On this peroxiredoxin from Nitrospirota, the binder covers a patch of helices, strands and loops where acidic and basic side chains lie beside nonpolar ones. The binder is an antibody Fv. All structures and binding outcomes here are computed, and none has been measured.

Target: MSTTSKFVIFAHNATYDKLHQVATLGMTAAAMGKDVIIVLLFWTIKKLAEGKIDQIDFPPEYAESAEEVTRLLKEKKVPKISEMFQDAKHVGKLRLIACSAGLEYMGVDAGAVERSVDEVLGLPAILSLTTDAETKLFI

Starting design: VH: QVQLVQSGAEVKKPGSSVKVSCKASGYTFSNYPIHWVRQAPGQGLEWIGYIYPSSGSTEYNQKFKDKATITADESTNTAYMELSSLRSEDTAVYYCARIKLVSDYWGQGTLVTVSS VL: DIQMTQSPSTLSASVGDRVTITCSASSSLVPIHWYQQKPGKAPKLLIYTTSNLKSGVPARFSGSGSGTEFTLTISSLQPDDFATYYCHQQFSLPRTFGQGTKVEVK

Predicted structure:
């Protein structure tokens, strides 16, 4: 019996630490043969549309660690977030889907979003695609 | 540059099936969904469904779920739509299209005529 | 399914006229798109996300609206604008189109 389970990540928080978890979990799930759907909401759409998805930033309470962690990430040659998403598509199934409400409310360039994501859908369509997912994570 | 070229017109008898092809060029086929849209003579546009070629993932308008089967072949950059159990009301022009948000590219359309 | 209802179905107009087409959606919060189709041709996108002109579309075209009510306006109709216009939504699945508005010469 061969069925492909959906693995869904709803990603709204756009600090590097959160995006790194989204990308790592997404890539790992794709490598395990899951149908991975990453739904971009609010801040992740804005960061992506501004061309800043790879920017290394942290929550305010960890801002003092940012310089040292950035140095370690470079020393260890940790891939960029964008590279991890692209690699995941080579390893397995992964789609980036932007919520259309985010485009409308965040004042972002629709062309930049179209070039950066696989689909732009309204929330009802996103819920239809993701309701039956085996795994749903909110990060 | 981006081009979608569809197979030629078909005349079919009721109860038979037809497979319409849509060959893409000028872009990386696997990176964009292909949509199918129909237009009956003198009528409006109806969305049938789409396929995402890299994953084979499909979504269908429920109205067409038992009528249409959408597939893609990455090795030939070609999407297909098969219509089964044809009836006279399936007579229409069928378009393939690459649609996302700010851009669209359409095939020239394929007329499928179902008559006895 | 979100139903998209256009008004009018057919509109007779002369070159230079201001043309207004309305589209009513059966549920709110639908960003909509407008397509133009000429006889024997595939549709083409004019306006995305309610009010944004696609690159290369003349400035005489504009879109507006919110909630459930949307309009396409052609400020001064040109000979090239005689066509059928469709509103479209991808907010909910299935994607749906309005029934179309044919703009024809008076």
């Amino acid at each position: 019996m061969s069925t492909t389970s959906k693995f869904v990540i709803f990603a709204h928080n756009a600090t590097y630490d959160k995006l790194h978890q989204v990308a790592t979990l997404g890539m790992t799930a794709a490598a395990m043969g899951k149908d991975v759907i990453i739904v971009l909401l609010f801040w992740t759409i804005k960061k992506l549309a501004e061309g800043k998805i790879d920017q290394i930033d942290f929550p305010p309470e960890y801002a003092e660690s940012a310089e040292e962690v950035t140095r370690l990430l470079k020393e260890k040659k940790v891939p960029k977030i964008s590279e991890m998403f692209q690699d995941a598509k080579h390893v397995g199934k992964l789609r980036l889907i932007a919520c259309s409400a985010g485009l409308e409310y965040m004042g972002v360039d629709a062309g930049a979003v179209e070039r950066s994501v696989d689909e732009v859908l309204g929330l009802p369509a996103i819920l239809s695609l993701t309701t039956d997912a085996e795994t749903k994570l909110f990060i | 540059q981006v081009q979608l070229v569809q197979s030629g017109a078909e005349v079919k008898k009721p109860g038979s099936s037809v497979k319409v092809s849509c060959k893409a060029s000028g872009y990386t086929f696997s990176n964009y969904p292909i949509h199918w849209v129909r237009q009956a003579p003198g009528q409006g546009l109806e969305w049938i469904g789409y396929i995402y070629p890299s994953s084979g993932s499909t979504e269908y308008n429920q109205k067409f779920k038992d009528k249409a089967t959408i597939t893609a072949d990455e090795s030939t950059n070609t999407a297909y739509m098969e219509l089964s159990s044809l009836r006279s009301e399936d007579t229409a022009v069928y378009y393939c299209a690459r649609i996302k948000l700010v851009s669209d590219y359409w095939g020239q359309g394929t007329l499928v005529t179902v008559s006895s | 399914d979100i139903q998209m209802t256009q008004s009018p179905s057919t509109l007779s107009a002369s070159v230079g006229d201001r043309v207004t087409i309305t589209c009513s959606a059966s549920s709110s919060l639908v960003p909509i798109h407008w397509y133009q189709q000429k006889p024997g041709k595939a549709p083409k996108l004019l306006i995305y996300t309610t009010s944004n002109l696609k690159s290369g579309v003349p400035a005489r075209f504009s879109g507006s609206g919110s909630g459930t009510e949307f309009t396409l306006t052609i400020s001064s109709l040109q000979p090239d604008d005689f066509a059928t216009y469709y509103c479209h939504q991808q907010f909910s699945l299935p994607r749906t189109f309005g029934q179309g508005t044919k703009v024809e010469v008076k």

Numbering runs sequentially along each chain, not by an antibody scheme. Binder residues are marked heavy or light, and all others belong to the target. Each candidate is built on and compared with the template, the best design so far.

Problem: Heavy N31 grazes D118, while heavy K100 hydrogen-bonds to the backbone of E114 and V117, light Q90 to that of V120, and light F91 to that of G122 and A125. Do heavy N31R and K100R with light Q90H and F91I give the target a stronger partner?

Solution: No, a much weaker one is predicted. The binder cannot be placed reliably. Disturbed backbone bonds may be responsible, but no single substitution can be blamed.

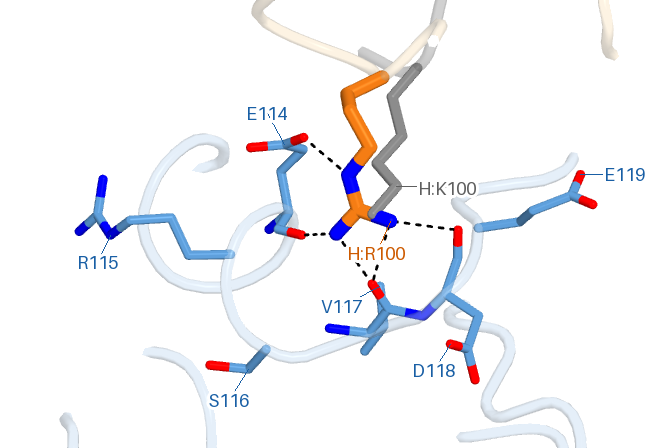
Heavy K100R is shown near E114, V117 and D118, with the old side chain gray, the new one orange and target residues blue. Here and below, any dashes link polar atoms that lie close in one sampled model; only those that persist from model to model count as bonds in the text.

Problem: Heavy P33, in CDR-H1, only brushes D118. Does heavy P33Y make the binder stickier?

Solution: Yes, far stickier in the model, and this becomes the template. The tyrosine hydrogen-bonds to R95 and E119 and rests against E119. Its length and hydroxyl probably let it engage a charged pair that proline cannot bond with, outweighing a few contacts lost elsewhere.

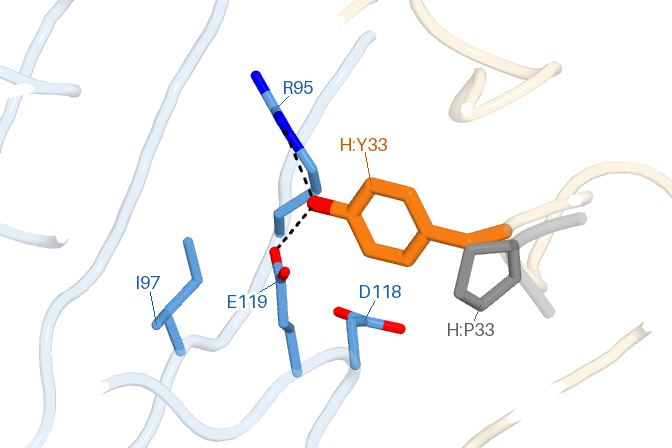
Heavy P33Y is shown with R95, D118 and E119.

Problem: Heavy Y33 bonds to R95 and E119, heavy Y50 to E119, and heavy K100 to the target backbone, while heavy S57 skims D35 and R95. With heavy Y33P, Y50I, S57T and K100R, does the binder hold on as well as before?

Solution: No, it is predicted to hold on far less well. Heavy R100 adds a salt bridge to E114, but heavy P33, I50 and T57 hardly reach the target. Losing both tyrosines at E119 is a plausible cause, though it is not isolated.

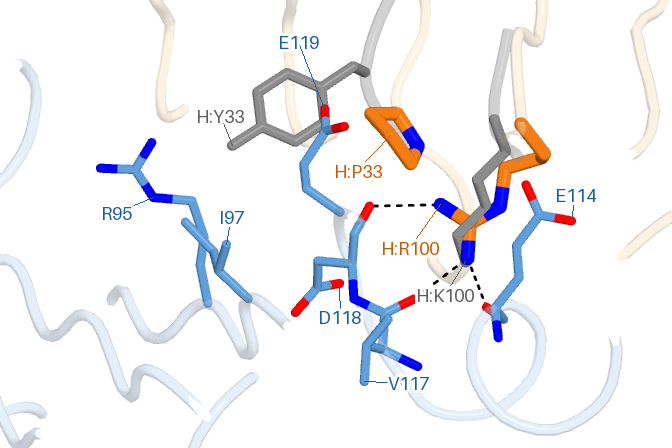
Heavy K100R and Y33P are shown with R95, E114, D118 and E119.

Problem: Heavy S55, in CDR-H2, lies against K93. Does the heavy S55D candidate gain or lose affinity?

Solution: It loses a great deal of predicted affinity. The aspartate still meets K93 but brings its negative charge close to D35, and repulsion likely outweighs any attraction to the lysine.

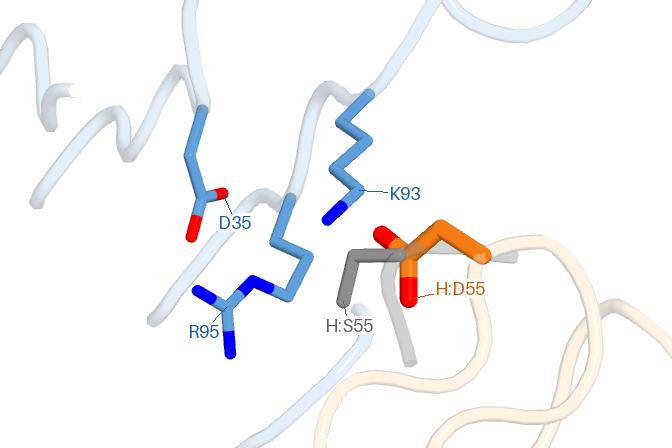
Heavy S55D is shown with D35, K93 and R95.

Problem: Heavy Y33 bonds to R95 and E119, and heavy K100 to the E114 and V117 backbone. Light N52 has no steady contact, and light F91 meets S100, V120 and G122. Do heavy Y33P and K100R with light N52K and F91Y improve affinity?

Solution: No, computed affinity drops sharply. Heavy R100 forms a salt bridge with E114, light Y91 shifts toward P124 and A125, and light K52 finds no lasting partner. Heavy P33 touches E119 without the tyrosine's hydrogen bonds, a likely cost, although the other substitutions may contribute.

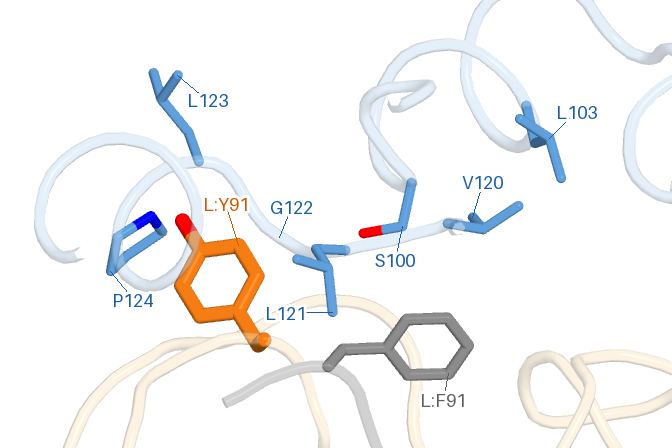
Light F91Y is shown with S100, V120, G122 and P124.

Problem: Heavy E59, in CDR-H2, leans on L129. Does heavy E59W give the target a stronger partner?

Solution: No, a roughly equivalent one is predicted, so the template stays. The tryptophan only grazes L129, suggesting that its large nonpolar surface goes mostly unused.

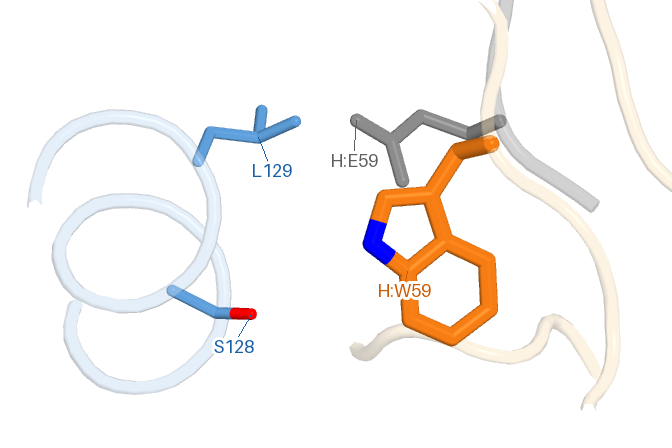
Heavy E59W is shown with S128 and L129.

Problem: Heavy S54, in CDR-H2, just reaches K93. Does heavy S54Y make the binder stickier?

Solution: No, it is modelled as much less sticky. The tyrosine lies against K93 and hydrogen-bonds to the K89 and G92 backbone, while heavy L101 loses V113. These contacts do not explain so large a drop.

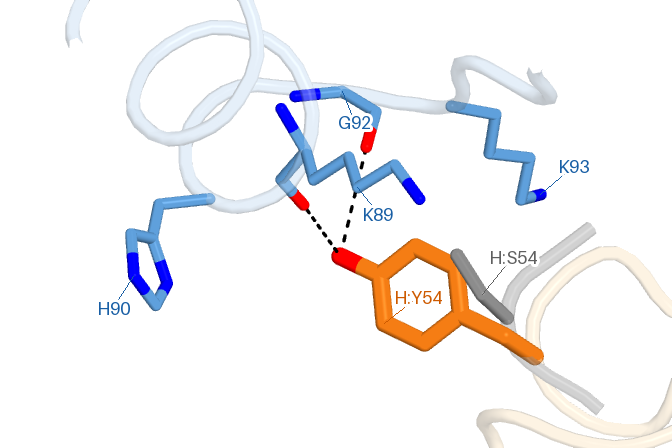
Heavy S54Y is shown with K89, G92 and K93.

Problem: Heavy S54 skims K93, and light V30 in CDR-L1 touches E104. In CDR-L3, light F91 meets S100, V120 and G122, and light L93 rests on A125. With heavy S54Y and light V30S, F91D and L93F, does the binder hold on as well?

Solution: Yes, and even better by prediction, so all four enter the template. Heavy Y54 bonds to the K89, G92 and L94 backbone. Light S30 makes only faint contact, light D91 touches G122 and shares a backbone bond with A125, and light F93 covers L121 and A125. Since heavy S54Y alone does badly, the light substitutions probably supply the benefit, though their shares are unknown.

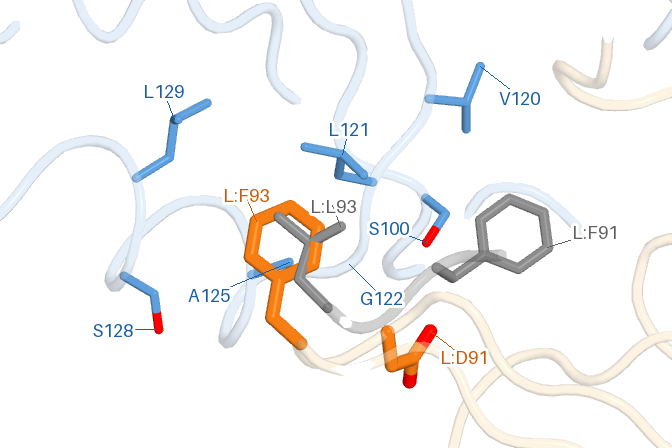
Light F91D and L93F are shown with S100, L121, G122 and A125.

Problem: Heavy S57, in CDR-H2, brushes D35 and R95. Does the heavy S57T candidate gain or lose affinity?

Solution: Neither; predicted affinity is about unchanged, and serine stays. Threonine only skims R95, so its extra methyl group seems to have little to do.

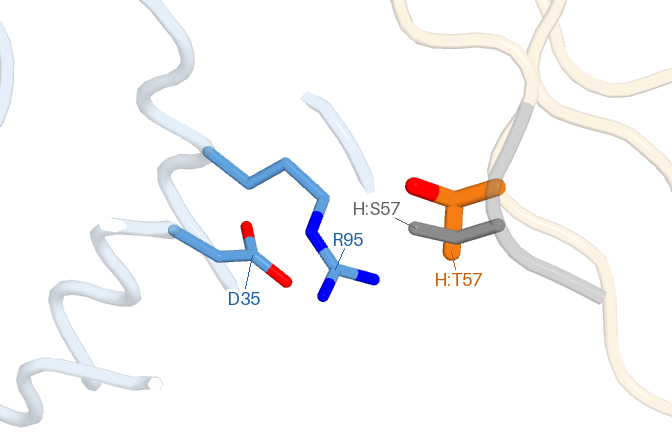
Heavy S57T is shown with D35 and R95.

Problem: Heavy Y33 now hydrogen-bonds to R95 and lies against E119. Does heavy Y33K improve affinity?

Solution: No, expected affinity drops steeply, and no reliable bound arrangement emerges. Lysine might seem to suit E119, but it removes the ring and would put a positive charge near R95. Either could explain the loss.

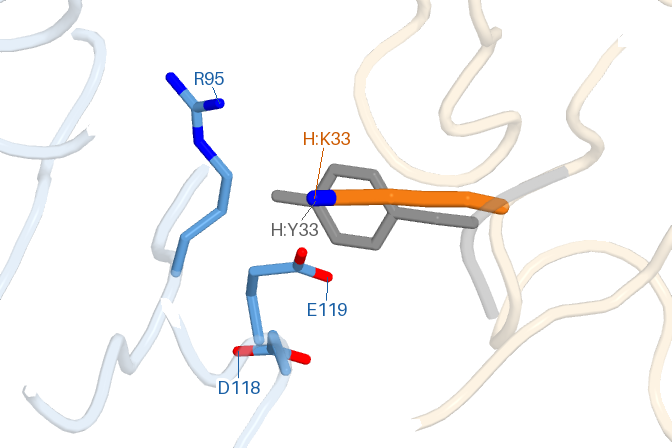
Heavy Y33K is shown with R95, D118 and E119.

Problem: Heavy Y54 rests against K89 and K93 and bonds to the K89, G92 and L94 backbone. Does heavy Y54R give the target a stronger partner?

Solution: No, the model finds an about equivalent one, and tyrosine stays. Arginine merely brushes K89, while heavy Y50 gains a bond to E119. That gain may compensate, or the lost backbone bonds may be worth little.

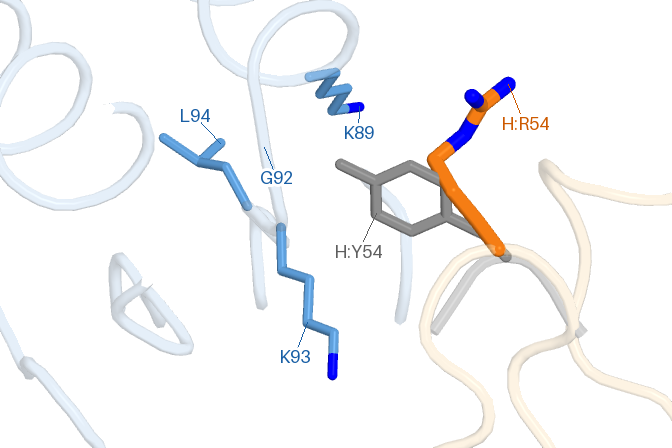
Heavy Y54R is shown with K89, G92, K93 and L94.

Problem: Light T50, in CDR-L2, hydrogen-bonds to E104. Does light T50G make the binder stickier?

Solution: No, it is predicted to be about equally sticky, and the template stands. Glycine has no steady contact, though light P31 settles against E104. The lost bond probably contributes little, as is common when water can replace a partner.

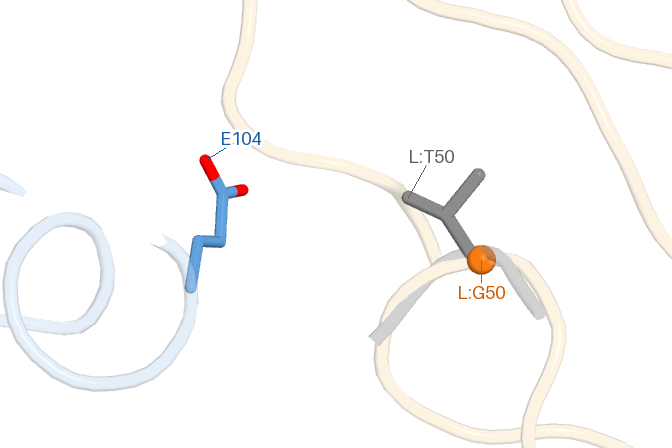
Light T50G is shown with E104.

Problem: Heavy I99 grazes E119, light P31 grazes S100 and E104, and light T49 grazes L103 and E104. Light D91 meets G122 and A125. With heavy I99F and light P31G, T49P and D91E, does the binder hold on as well?

Solution: No, its computed hold is far poorer. There is no dependable placement from which to read contacts. Removing one proline and adding another could reshape the loops, but the cause remains open.

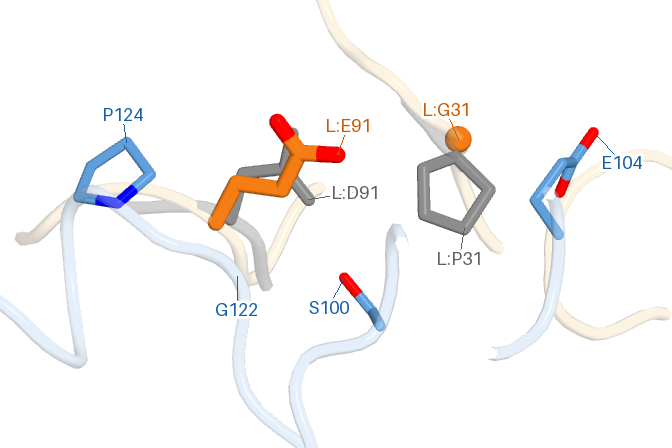
Light D91E and P31G are shown with S100, E104, G122 and P124.

Problem: Heavy Y50 skims E119 and L121, heavy S55 touches K93, heavy E59 touches L129, and light S92 skims P124 and A125. Does a candidate with heavy Y50F, S55R and E59Y and light S92G gain or lose affinity?

Solution: It loses much of its predicted affinity. Heavy F50 and light G92 make only slight contact, and heavy Y59 meets S128 and L129. Heavy R55 puts a positive charge beside K93, and neighboring heavy Y54 loses its bonds to G92 and L94. Repulsion may contribute, though it is not tested alone.

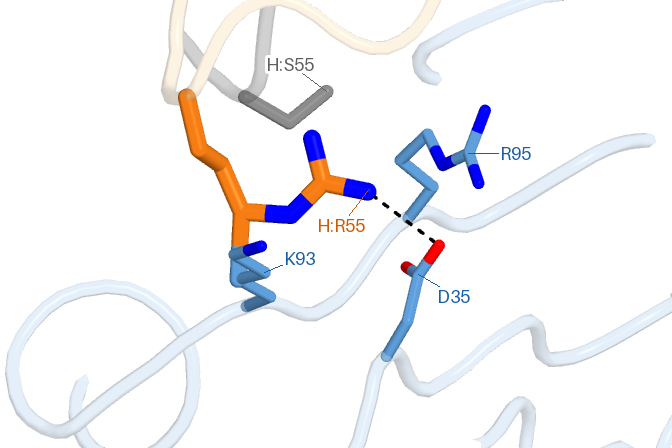
Heavy S55R is shown with D35, K93 and R95.

Problem: Heavy S55 sits against K93. Does heavy S55W improve affinity?

Solution: No, modelled affinity drops. Tryptophan covers G92 and K93, but heavy Y33 loses its bond to R95, and heavy Y52 no longer rests on R95 and D118. The bulky ring probably unsettles more valuable neighbors.

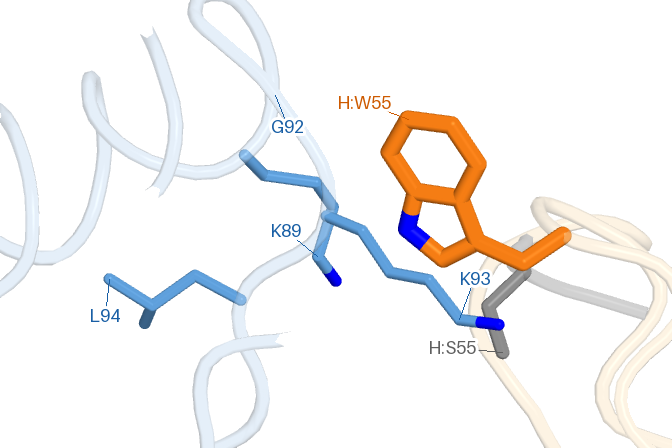
Heavy S55W is shown with K89, G92 and K93.

Problem: Light P31, in CDR-L1, hardly reaches S100 and E104. Does light P31F give the target a stronger partner?

Solution: Yes, a stronger partner is predicted, and it becomes the template. Phenylalanine lies against S100 and L103, while heavy L101 gives up L103. Light S30 now hydrogen-bonds to S100 and the A101 backbone. The ring likely fills space that proline leaves open and helps seat the loop.

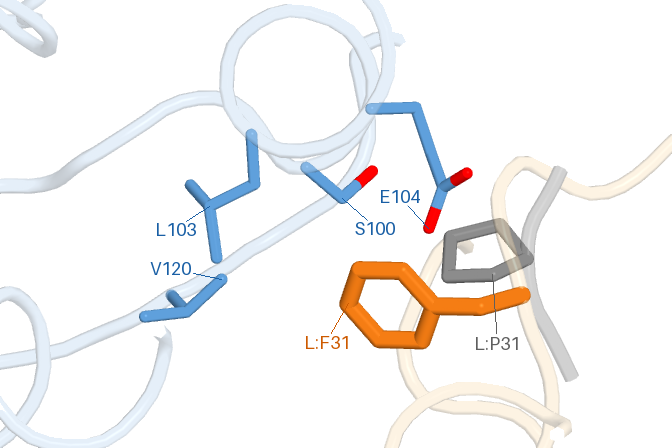
Light P31F is shown with S100, L103 and E104.

The best design overall carries heavy P33Y and S54Y with light V30S, P31F, F91D and L93F, and is predicted to bind far better than the start.

Final design: VH: QVQLVQSGAEVKKPGSSVKVSCKASGYTFSNYYIHWVRQAPGQGLEWIGYIYPYSGSTEYNQKFKDKATITADESTNTAYMELSSLRSEDTAVYYCARIKLVSDYWGQGTLVTVSS VL: DIQMTQSPSTLSASVGDRVTITCSASSSLSFIHWYQQKPGKAPKLLIYTTSNLKSGVPARFSGSGSGTEFTLTISSLQPDDFATYYCHQQDSFPRTFGQGTKVEVK

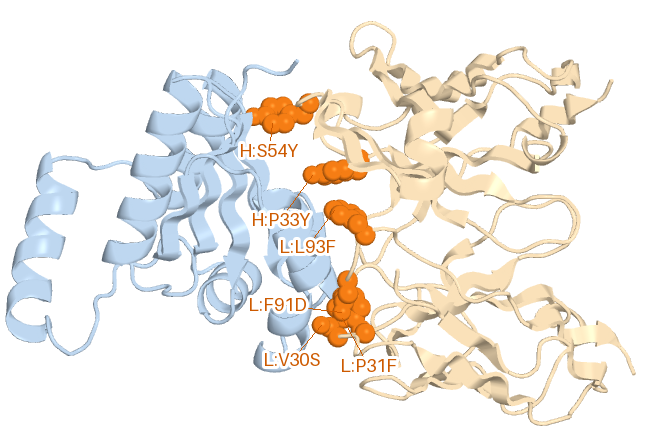
The whole final complex is shown with the target pale blue, the binder pale orange and the side chains that differ from the start as orange spheres.

The predictions favor tyrosines around the charged cluster of R95, D118 and E119, most clearly at heavy 33, with heavy Y50 and Y52 alongside. In CDR-H3, heavy K100 through S103 hydrogen-bond to E114, and heavy L101 and V102 cover the surface around A110, although none of these is tested singly. On the light chain, the predictions favor an aromatic ring at light 31 against S100 and L103. Light S30, D91 and F93 have support only as a group, offering polar partners for S100 and a ring for L121 and A125.

Heavy 55 appears best kept small and uncharged, since both D35 and K93 lie nearby. The single substitutions at heavy 57, heavy 59 and light 50 make little predicted difference. The predictions argue against proline or lysine at heavy 33, and against trusting added hydrogen bonds alone: heavy Y54 makes them in both a poor candidate and an improved one.